The starting design is a nanobody of 112 residues, directed at an adenylate cyclase from Methanomicrobia, possibly a single domain of the enzyme. It sits against the target's strands and a neighbouring acidic loop. Every structure and binding outcome here comes from prediction rather than experiment.

Target sequence: MIEVEIKAPAGRAELTRKLSQLGAVFEKKVWQIDSYYNAPHRDFKDTDEALRLREQGSRIYMTYKGKKLDPLSKTRKEVEVEVGDRDKMEDILISLGFKKTLDVIKERQIYHYKGAEICLDRVEELGEFVEVEAIAENQKEIGAKRDEVITILRELGVRGDLIRESYLEMLLQKQQ

Starting nanobody: EVQLVESGGGLVQAGGSLRLSCVASGITIKNRPMAWYRQPPGNERDWVATISDTKNRYADSVKGRFTVSRDNAKNTLYLQMNSLEPEDTATYYCWDYSLQIWGQGTLVTVSS

Predicted structure:
């Protein structure tokens, strides 16, 4: 599974109105507590990888993200599995020598439009953003899916600079 | 039943200090991500500070003046507010991210 995603700064109130006008389907509003970890044998900052435990309501997900695959978008191979206990999973990671990097905490509103997922985020310390995501089955599809995502962003009236950095990367840069 | 109860608000002159408390019952707060939010009169709730087991974080408007902490033995979250300004006037709320619950709030009024 290859996640093709583009992020941009955007006001949530304005985009909520535009999504309604476009007929996008609202799914839900959730808080996400994303805890990120670094490996004991390689530095994910250097290898451009990520390992995350996501708490979303009563559900916990463990996610691995591989290096970025596209120069114009935040596109990564992603592997995700639900786990039954956040604290025990963290204990396993720590016991294996992983170290916690930081938490990314956000309130996310999720919409669906033209086969893409659109997220309106309010991220602690960073502000408000839109993310549009589509799934490519293989690397040959990345370019076409990226173009679909960009088209949707333009329909939403998003004209600002597109962001390739993850929220984790943005928070790490702000701490410098 | 889980409850968060804030206290320590009041009237204070600009330049003064206050320490807010949030006493939790029904859960143990150790290692939990928790936050302080504030709601200025006639406005929405704004994020103030977050405590977690990695690094505490602060809104730019309060950095260097406010400090979040907790006392696990007392099951209490604190917000130390120094060098208070009139724009800090708000009702302050304690928030637990995992349970998504608020306290009832404590009013802080900063006079000029």
């Amino acid at each position: 599974m290859i996640e093709v995603e583009i992020k941009a700064p955007a006001g949530r109130a304005e985009l909520t109105r535009k999504l309604s006008q476009l007929g996008a389907v609202f799914e839900k509003k959730v808080w996400q507590i994303d805890s990120y970890y670094n490996a004991p044998h390689r530095d994910f900052k250097d290898t451009d990888e990520a390992l995350r435990l996501r708490e979303q309501g009563s559900r916990i997900y463990m996610t691995y993200k591989g290096k970025k695959l596209d120069p114009l978008s935040k596109t990564r191979k992603e592997v995700e599995v639900e786990v039954g206990d956040r604290d025990k999973m963290e204990d396993i990671l720590i016991s294996l020598g992983f170290k916690k990097t930081l938490d990314v905490i956000k309130e996310r509103q999720i919409y669906h439009y033209k086969g893409a997922e659109i997220c309106l985020d309010r991220v602690e310390e960073l502000g408000e953003f839109v993310e549009v995501e589509a799934i490519a089955e293989n690397q040959k599809e990345i370019g076409a899916k990226r173009d679909e995502v960009i088209t949707i962003l333009r329909e939403l009236g998003v004209r600002g600079d597109l962001i390739r950095e993850s929220y984790l990367e943005m928070l790490l840069q702000k701490q410098q | 039943e889980v409850q968060l109860v804030e206290s320590g608000g009041g009237l204070v002159q600009a330049g003064g200090s206050l320490r807010l408390s949030c006493v939790a019952s029904g859960i143990t707060i150790k290692n939990r991500p928790m936050a302080w939010y504030r709601q200025p009169p006639g406005n929405e709730r704004d994020w103030v500070a977050t405590i977690s087991d990695t690094k505490n974080r602060y809104a730019d408007s309060v950095k260097g003046r406010f400090t979040v902490s907790r006392d696990n033995a007392k099951n209490t979250l604190y917000l130390q507010m120094n060098s208070l300004e009139p724009e800090d006037t708000a009702t302050y709320y304690c928030w637990d991210y995992s349970l998504q619950i608020w306290g009832q709030g404590t009013l802080v009024t900063v006079s000029s």

Residues are numbered sequentially along each chain, without an antibody numbering scheme. The binder's CDR3 residues W95, Y97 and Q100 gather around the target's W31, while P33 of CDR1 rests on the target's I33. CDR2 supplies charged contacts through D53 and R57. The binder's T50 and framework residue W47 meet the acidic loop, which carries the target's E124 and E125.

## Variant 1: positions 53 and 97

Is D to E at position 53, together with Y to L at position 97, a favourable change?

Prediction: No, it is unfavourable for binding.

The binder's D53 forms a salt bridge with the target's K100, close to the acidic E90 and D103. Its Y97 lies against the target's W31, I33, I105 and E124, and hydrogen-bonds to E124. The variant cannot be placed reliably on the target. Leucine lacks both ring and hydroxyl, and glutamate moves the charge outward, so either could be responsible.

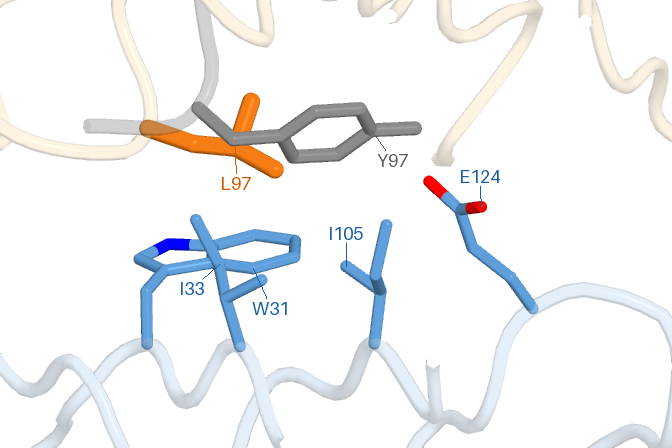
Y to L at position 97 beside the target's W31, I33, I105 and E124, with the old side chain gray, the new one orange and target residues blue. Each close-up shows one of several predicted models, with close polar atoms joined by dashes; the text follows the consensus of the predictions, so the two can differ.

## Variant 2: positions 55 and 57

Would K to R at position 55 and R to K at position 57 give a better binder?

Prediction: No, a worse binder.

The binder's K55 only grazes the target's Q175, but R57 hydrogen-bonds to the backbone of the target's D103 and pairs with E125. No dependable pose emerges after the swap. Both charges are kept, so shape may matter: arginine's broad tip can span two partners more readily than lysine's.

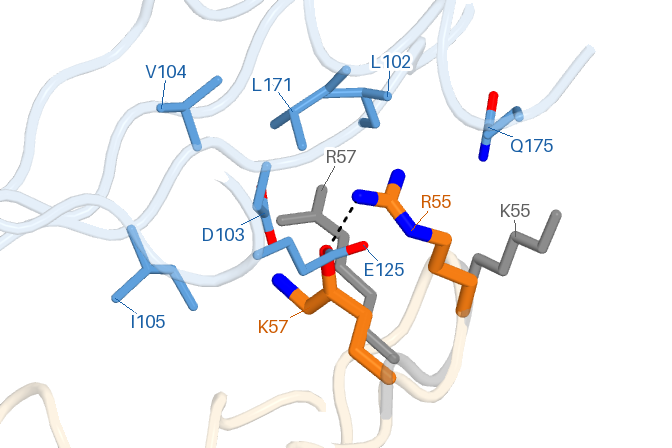
K to R at position 55 and R to K at position 57, with the target's D103, E125 and Q175.

## Variant 3: positions 54 and 57

What is the net effect of T to S at position 54 with R to L at position 57?

Prediction: A net loss in binding.

The binder's T54 rests against the target's K100 and L102, and serine offers one methyl group less for packing. Leucine at 57 can supply neither of arginine's polar links. That looks the larger sacrifice, although the variant's placement is too uncertain to confirm it.

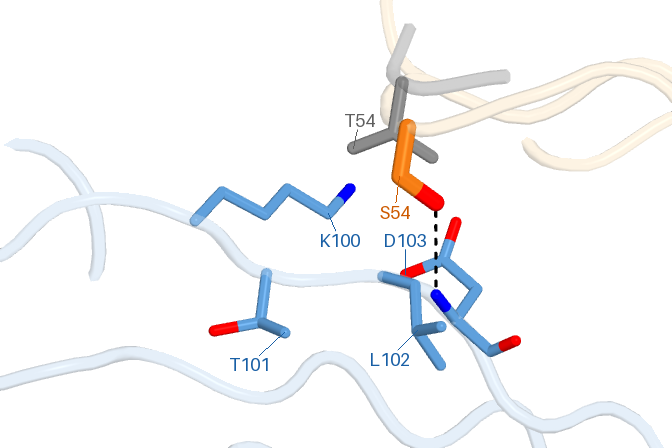
T to S at position 54, near the target's K100, L102 and D103.

## Variant 4: positions 57 and 98

Would R to V at position 57 and S to G at position 98 raise or lower binding?

Prediction: Lower it, most likely.

Valine is short and uncharged, a poor match for the target's E125. Glycine removes the hydroxyl with which the binder's S98 can hydrogen-bond to the target's E55. Polar groups disappear from two loops at once, and the model finds no convincing fit.

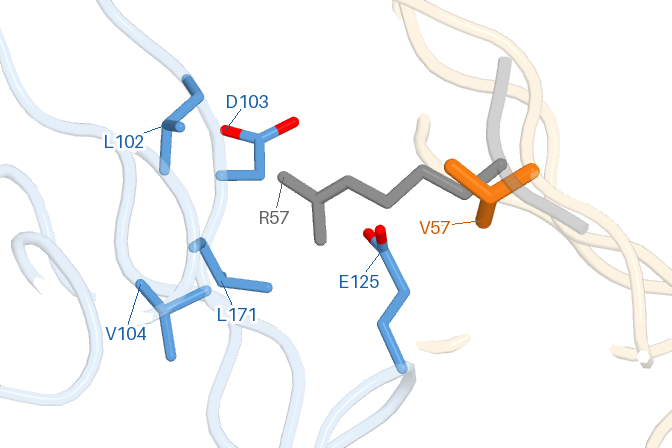
R to V at position 57, near the target's D103 and E125.

## Variant 5: positions 53 and 97

How do D to G at position 53 and Y to A at position 97 affect binding?

Prediction: Reduced binding.

Glycine gives up the salt bridge to the target's K100, and alanine is too small to cover the patch formed by W31, I33 and I105. The new contacts are unresolved. Any relief from taking an acid away from the target's E90 and D103 appears insufficient to offset these losses.

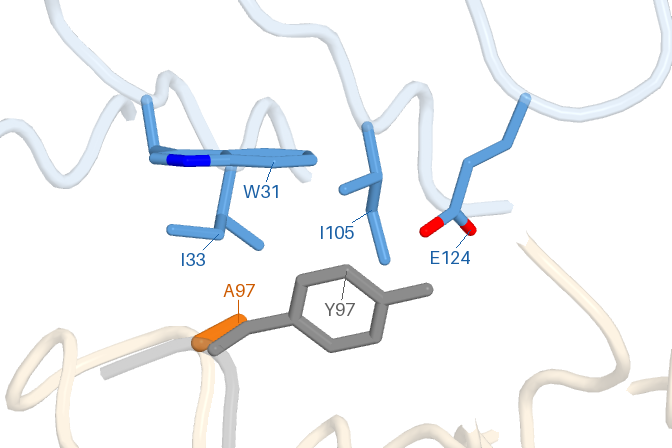
Y to A at position 97, facing the target's W31, I33, I105 and E124.

## Variant 6: position 98

Is S to K at position 98 a favourable replacement?

Prediction: No, it is unfavourable for binding.

Since the binder's S98 hydrogen-bonds to the target's E55, lysine might seem to offer a salt bridge. Instead, the complex has no well-defined arrangement. This replacement is made alone, so the loss belongs to it, perhaps because a long side chain does not fit where serine does.

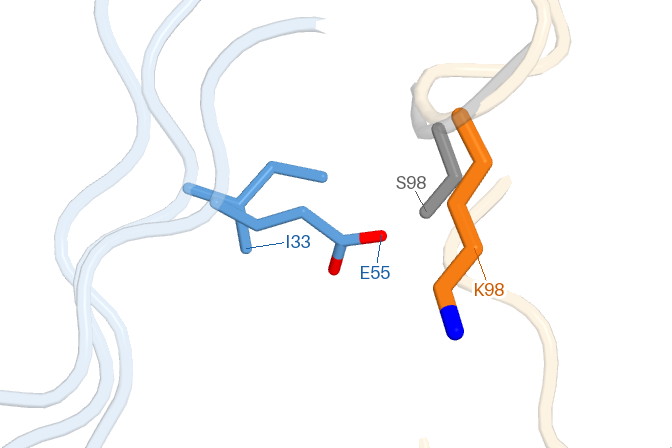
S to K at position 98, beside the target's I33 and E55.

## Variant 7: positions 53 and 54

Would D to G at position 53 and T to I at position 54 make a better binder?

Prediction: No, a worse binder.

Isoleucine could in principle pack on the target's L102 as threonine does, but glycine again removes the charge that pairs with K100 and may loosen CDR2. With no trustworthy pose, the two effects cannot be separated.

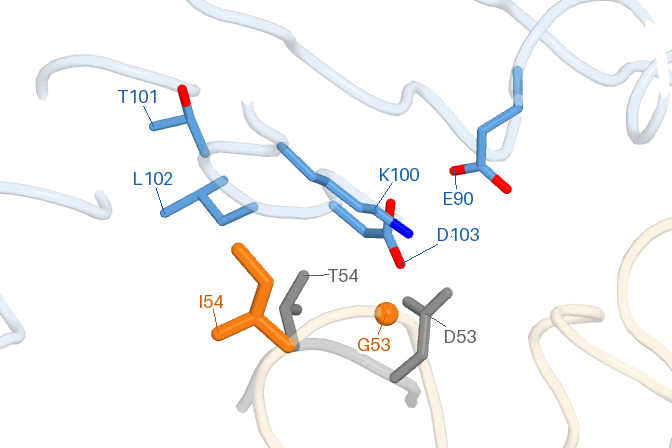
D to G at position 53 and T to I at position 54, with the target's E90, K100, L102 and D103.

## Variant 8: positions 53 and 57

What is the net result of D to E at position 53 with R to Q at position 57?

Prediction: A net loss in binding.

Glutamine can donate hydrogen bonds but cannot form arginine's salt bridge with the target's E125. Glutamate keeps the charge facing K100 while changing its reach. The variant's position on the target is unclear, and the starting design is still the best so far.

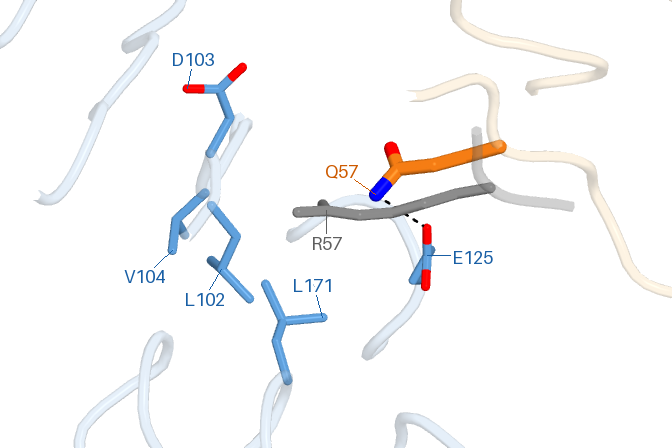
R to Q at position 57, near the target's D103 and E125.

## Variant 9: position 30

Should K to S at position 30 raise or lower binding?

Prediction: Raise it, most likely, and by a large margin.

Neither lysine nor serine at this CDR1 position makes a lasting contact with the target. Nearby, the binder's R32 gains a salt bridge with the target's E55 and packs against R86 despite their like charges, while the binder's Q100 slips off the target's W31. The effect seems indirect, perhaps through the loop's shape or charge. This becomes the best design so far, and the serine is carried forward.

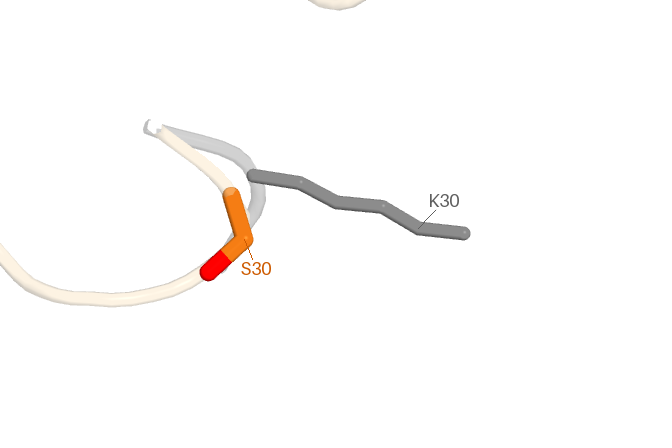
K to S at position 30, with no target residue close enough to be drawn.

## Variant 10: position 98

With S30 in place, what does S to K at position 98 do to binding?

Prediction: Greatly reduced binding.

The binder's S98 still hydrogen-bonds to the target's E55, and lysine again leaves the pose undetermined. The same result in two backgrounds suggests that an opposite charge nearby is not enough to accommodate a long side chain.

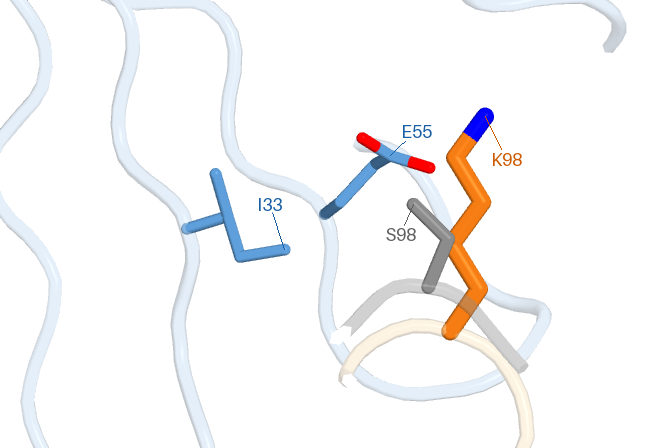
S to K at position 98, with the target's I33 and E55.

## Variant 11: positions 57 and 100

Is R to D at position 57, with Q to S at position 100, a favourable change?

Prediction: No, it is strongly unfavourable for binding.

The binder's Q100 only brushes the target's W31 and G57, whereas its R57 holds both E125 and the D103 backbone. No credible pose results. Placing an acid among the target's acids is the likelier cause, though it is not tested alone.

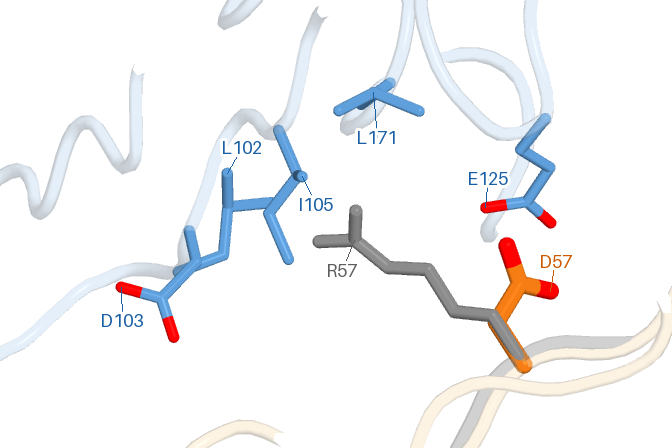
R to D at position 57 near the target's D103 and E125, with the variant laid onto the earlier design's pose.

## Variant 12: position 33

Would P to G at position 33 give a better binder?

Prediction: No, a much worse binder.

In the best design so far, the binder's P33 leans on the target's I105. With glycine, the nanobody has no clear seat. Proline offers a small nonpolar surface and restrains the backbone, and losing either property could explain the drop.

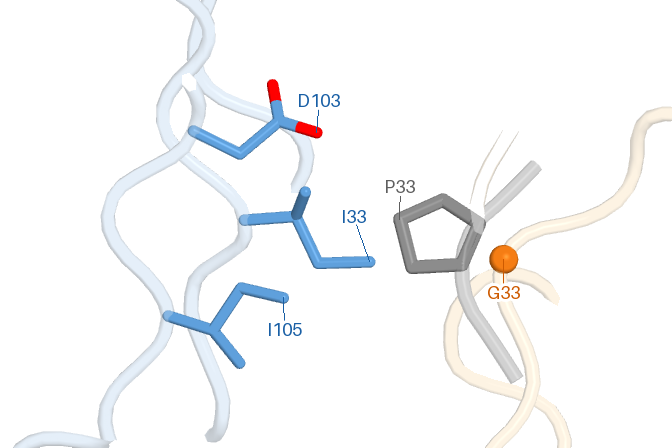
P to G at position 33, near the target's I33, D103 and I105.

## Variant 13: positions 52 and 100

What is the net effect of S to H at position 52 with Q to E at position 100?

Prediction: A net gain in binding.

The binder's S52 hardly reaches the target's D103, but the longer histidine hydrogen-bonds to it. The binder's E100 now packs against the target's G57. The pose also shifts: the binder's Y37 hydrogen-bonds to W31, its E44 pairs with R12 and its R57 pairs with D103, while its R32 leaves E55 and R86. The gain may come from this wider rearrangement and cannot be assigned to one replacement. Both are carried forward.

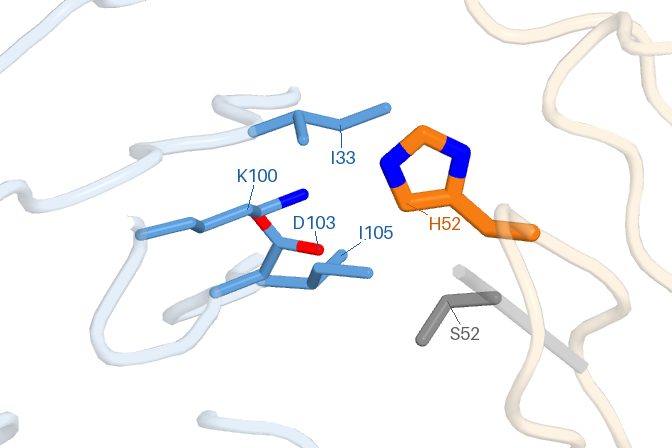
S to H at position 52, with the target's I33, K100, D103 and I105.

## Variant 14: positions 52 and 54

Would H to R at position 52 and T to G at position 54 raise or lower binding?

Prediction: Raise it, most likely.

Where histidine has a hydrogen bond to the target's D103, arginine forms salt bridges with both D103 and E55, hydrogen-bonds to S35 and packs on I33. It also lies near the target's positive R86 and K100, but the binder's D53 gains a salt bridge with R86, which may ease the repulsion. Position 54 has no stable contact before or after. Arginine is the plausible driver, although glycine could help the loop adjust. Both stay in the best design so far.

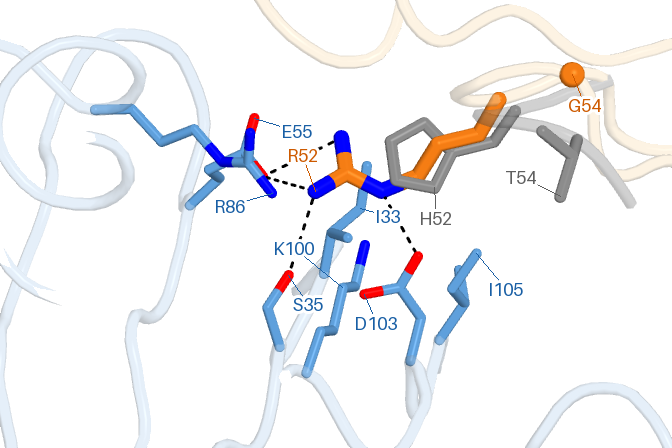
H to R at position 52 and T to G at position 54, with the target's I33, S35, E55, R86, K100 and D103.

## Variant 15: positions 52 and 98

How does binding respond to R to T at position 52 with S to P at position 98?

Prediction: Greatly reduced binding.

Threonine still packs on and hydrogen-bonds to the target's D103, but arginine's salt bridges and its contacts with I33 and S35 are gone. The binder's S98, by now joined backbone to backbone with the target's S58, loses that bond as proline, which has no amide hydrogen and rests on E55 instead. The binder's Y37 also loses its bond to W31, and its E44 releases R12 and R122. New packing of the binder's E100 on W31 seems small compensation.

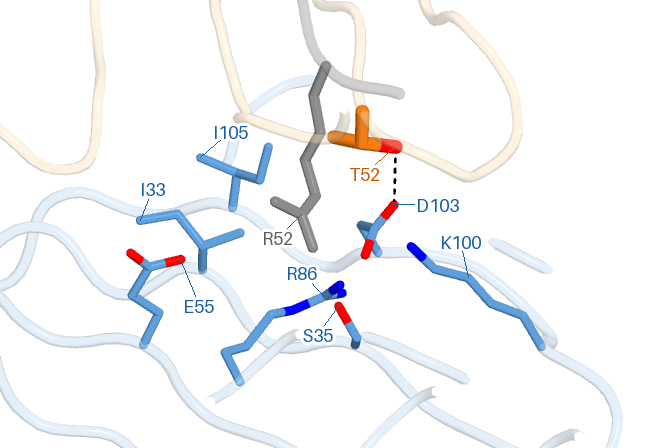
R to T at position 52, with the target's I33, S35, E55 and D103.

## Variant 16: positions 50 and 100

Are T to R at position 50 and E to N at position 100 favourable together?

Prediction: No, they are strongly unfavourable for binding.

Arginine trades threonine's hydrogen bond to the target's E124 for salt bridges with E124 and E125 and packing on I105, which looks attractive. However, the binder's Y37 switches from W31 to E124, its D53 loses R86 and its R57 leaves I105. Asparagine at 100 gives up the target's G57 and only skims W31. The bulky arginine may unsettle its neighbours, but the second replacement could share the blame.

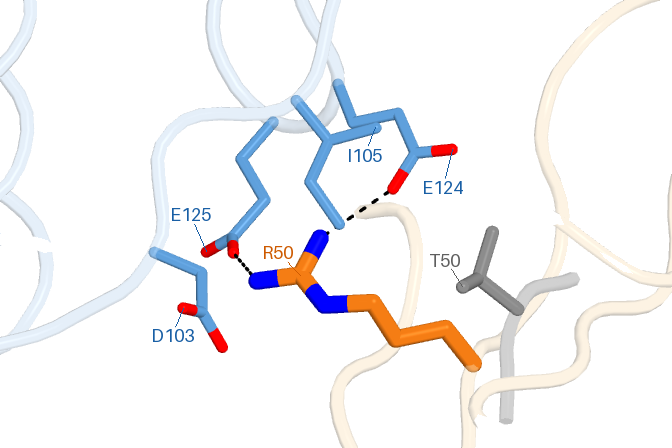
T to R at position 50, beside the target's I105, E124 and E125.

## Variant 17: positions 97 and 98

Would Y to R at position 97 and S to N at position 98 produce a better binder?

Prediction: No, a much worse binder.

The binder's Y97 covers the target's W31, I33 and I105 while hydrogen-bonding to E124. Arginine could suit the acid but would bring a charge onto the nonpolar patch. Asparagine adds bulk where the binder meets the backbone of the target's S58. Either may contribute, and no reliable pose is found.

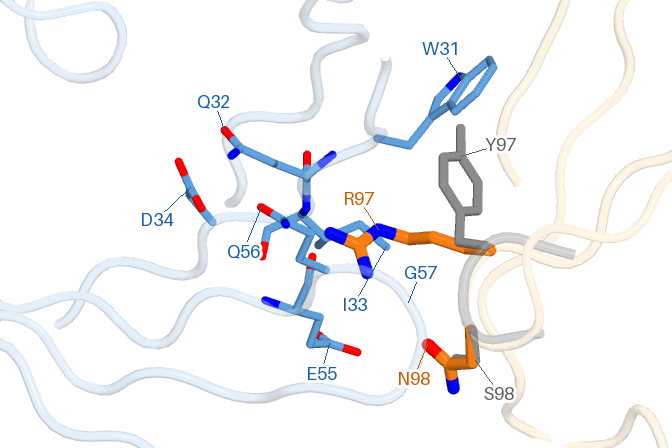
Y to R at position 97 and S to N at position 98 near the target's W31, I33 and E55, with the variant laid onto the earlier design's pose.

## What this target wants

The best design overall is variant 14, predicted to bind far better than the start and with a confidently modelled interface. It carries K to S at position 30, S to R at position 52, T to G at position 54 and Q to E at position 100.

Final nanobody: EVQLVESGGGLVQAGGSLRLSCVASGITISNRPMAWYRQPPGNERDWVATIRDGKNRYADSVKGRFTVSRDNAKNTLYLQMNSLEPEDTATYYCWDYSLEIWGQGTLVTVSS

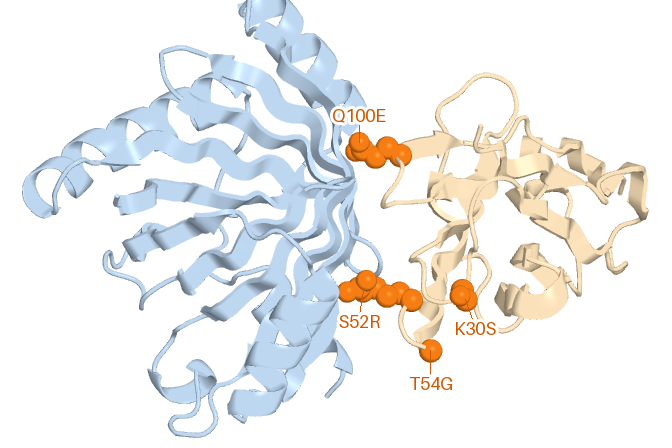
The final complex, with the target pale blue, the binder pale orange and the side chains that differ from the start as orange spheres.

The predictions favour ring-shaped side chains over the target's W31, I33 and I105. The binder's Y97 covers all three, W95 and W102 pack on W31, Y37 hydrogen-bonds to it, and P33 rests on I33.

Around this patch, they favour matched charges with the right reach. Arginine at binder position 52 spans the target's E55 and D103, and arginine at 57 pairs with E125. The binder's D53 meets R86 and K100, while its framework acids E44 and D46 meet R122, with E44 also reaching R12. The target's E124 takes hydrogen bonds from the binder's W47, T50 and Y97. Serine is favoured over lysine at binder positions 30 and 98. G54 and E100 belong to improved variants, but their own contributions are unknown.

The clearest things to avoid are glycine at 33 and lysine at 98, each predicted to weaken binding on its own. Every variant replacing D53, R57 or Y97 also fares worse, as do those with arginine at 50 or with threonine at 52 and proline at 98, though all involve paired replacements. In these predictions, a new salt bridge is no guarantee of improvement when neighbouring contacts are lost.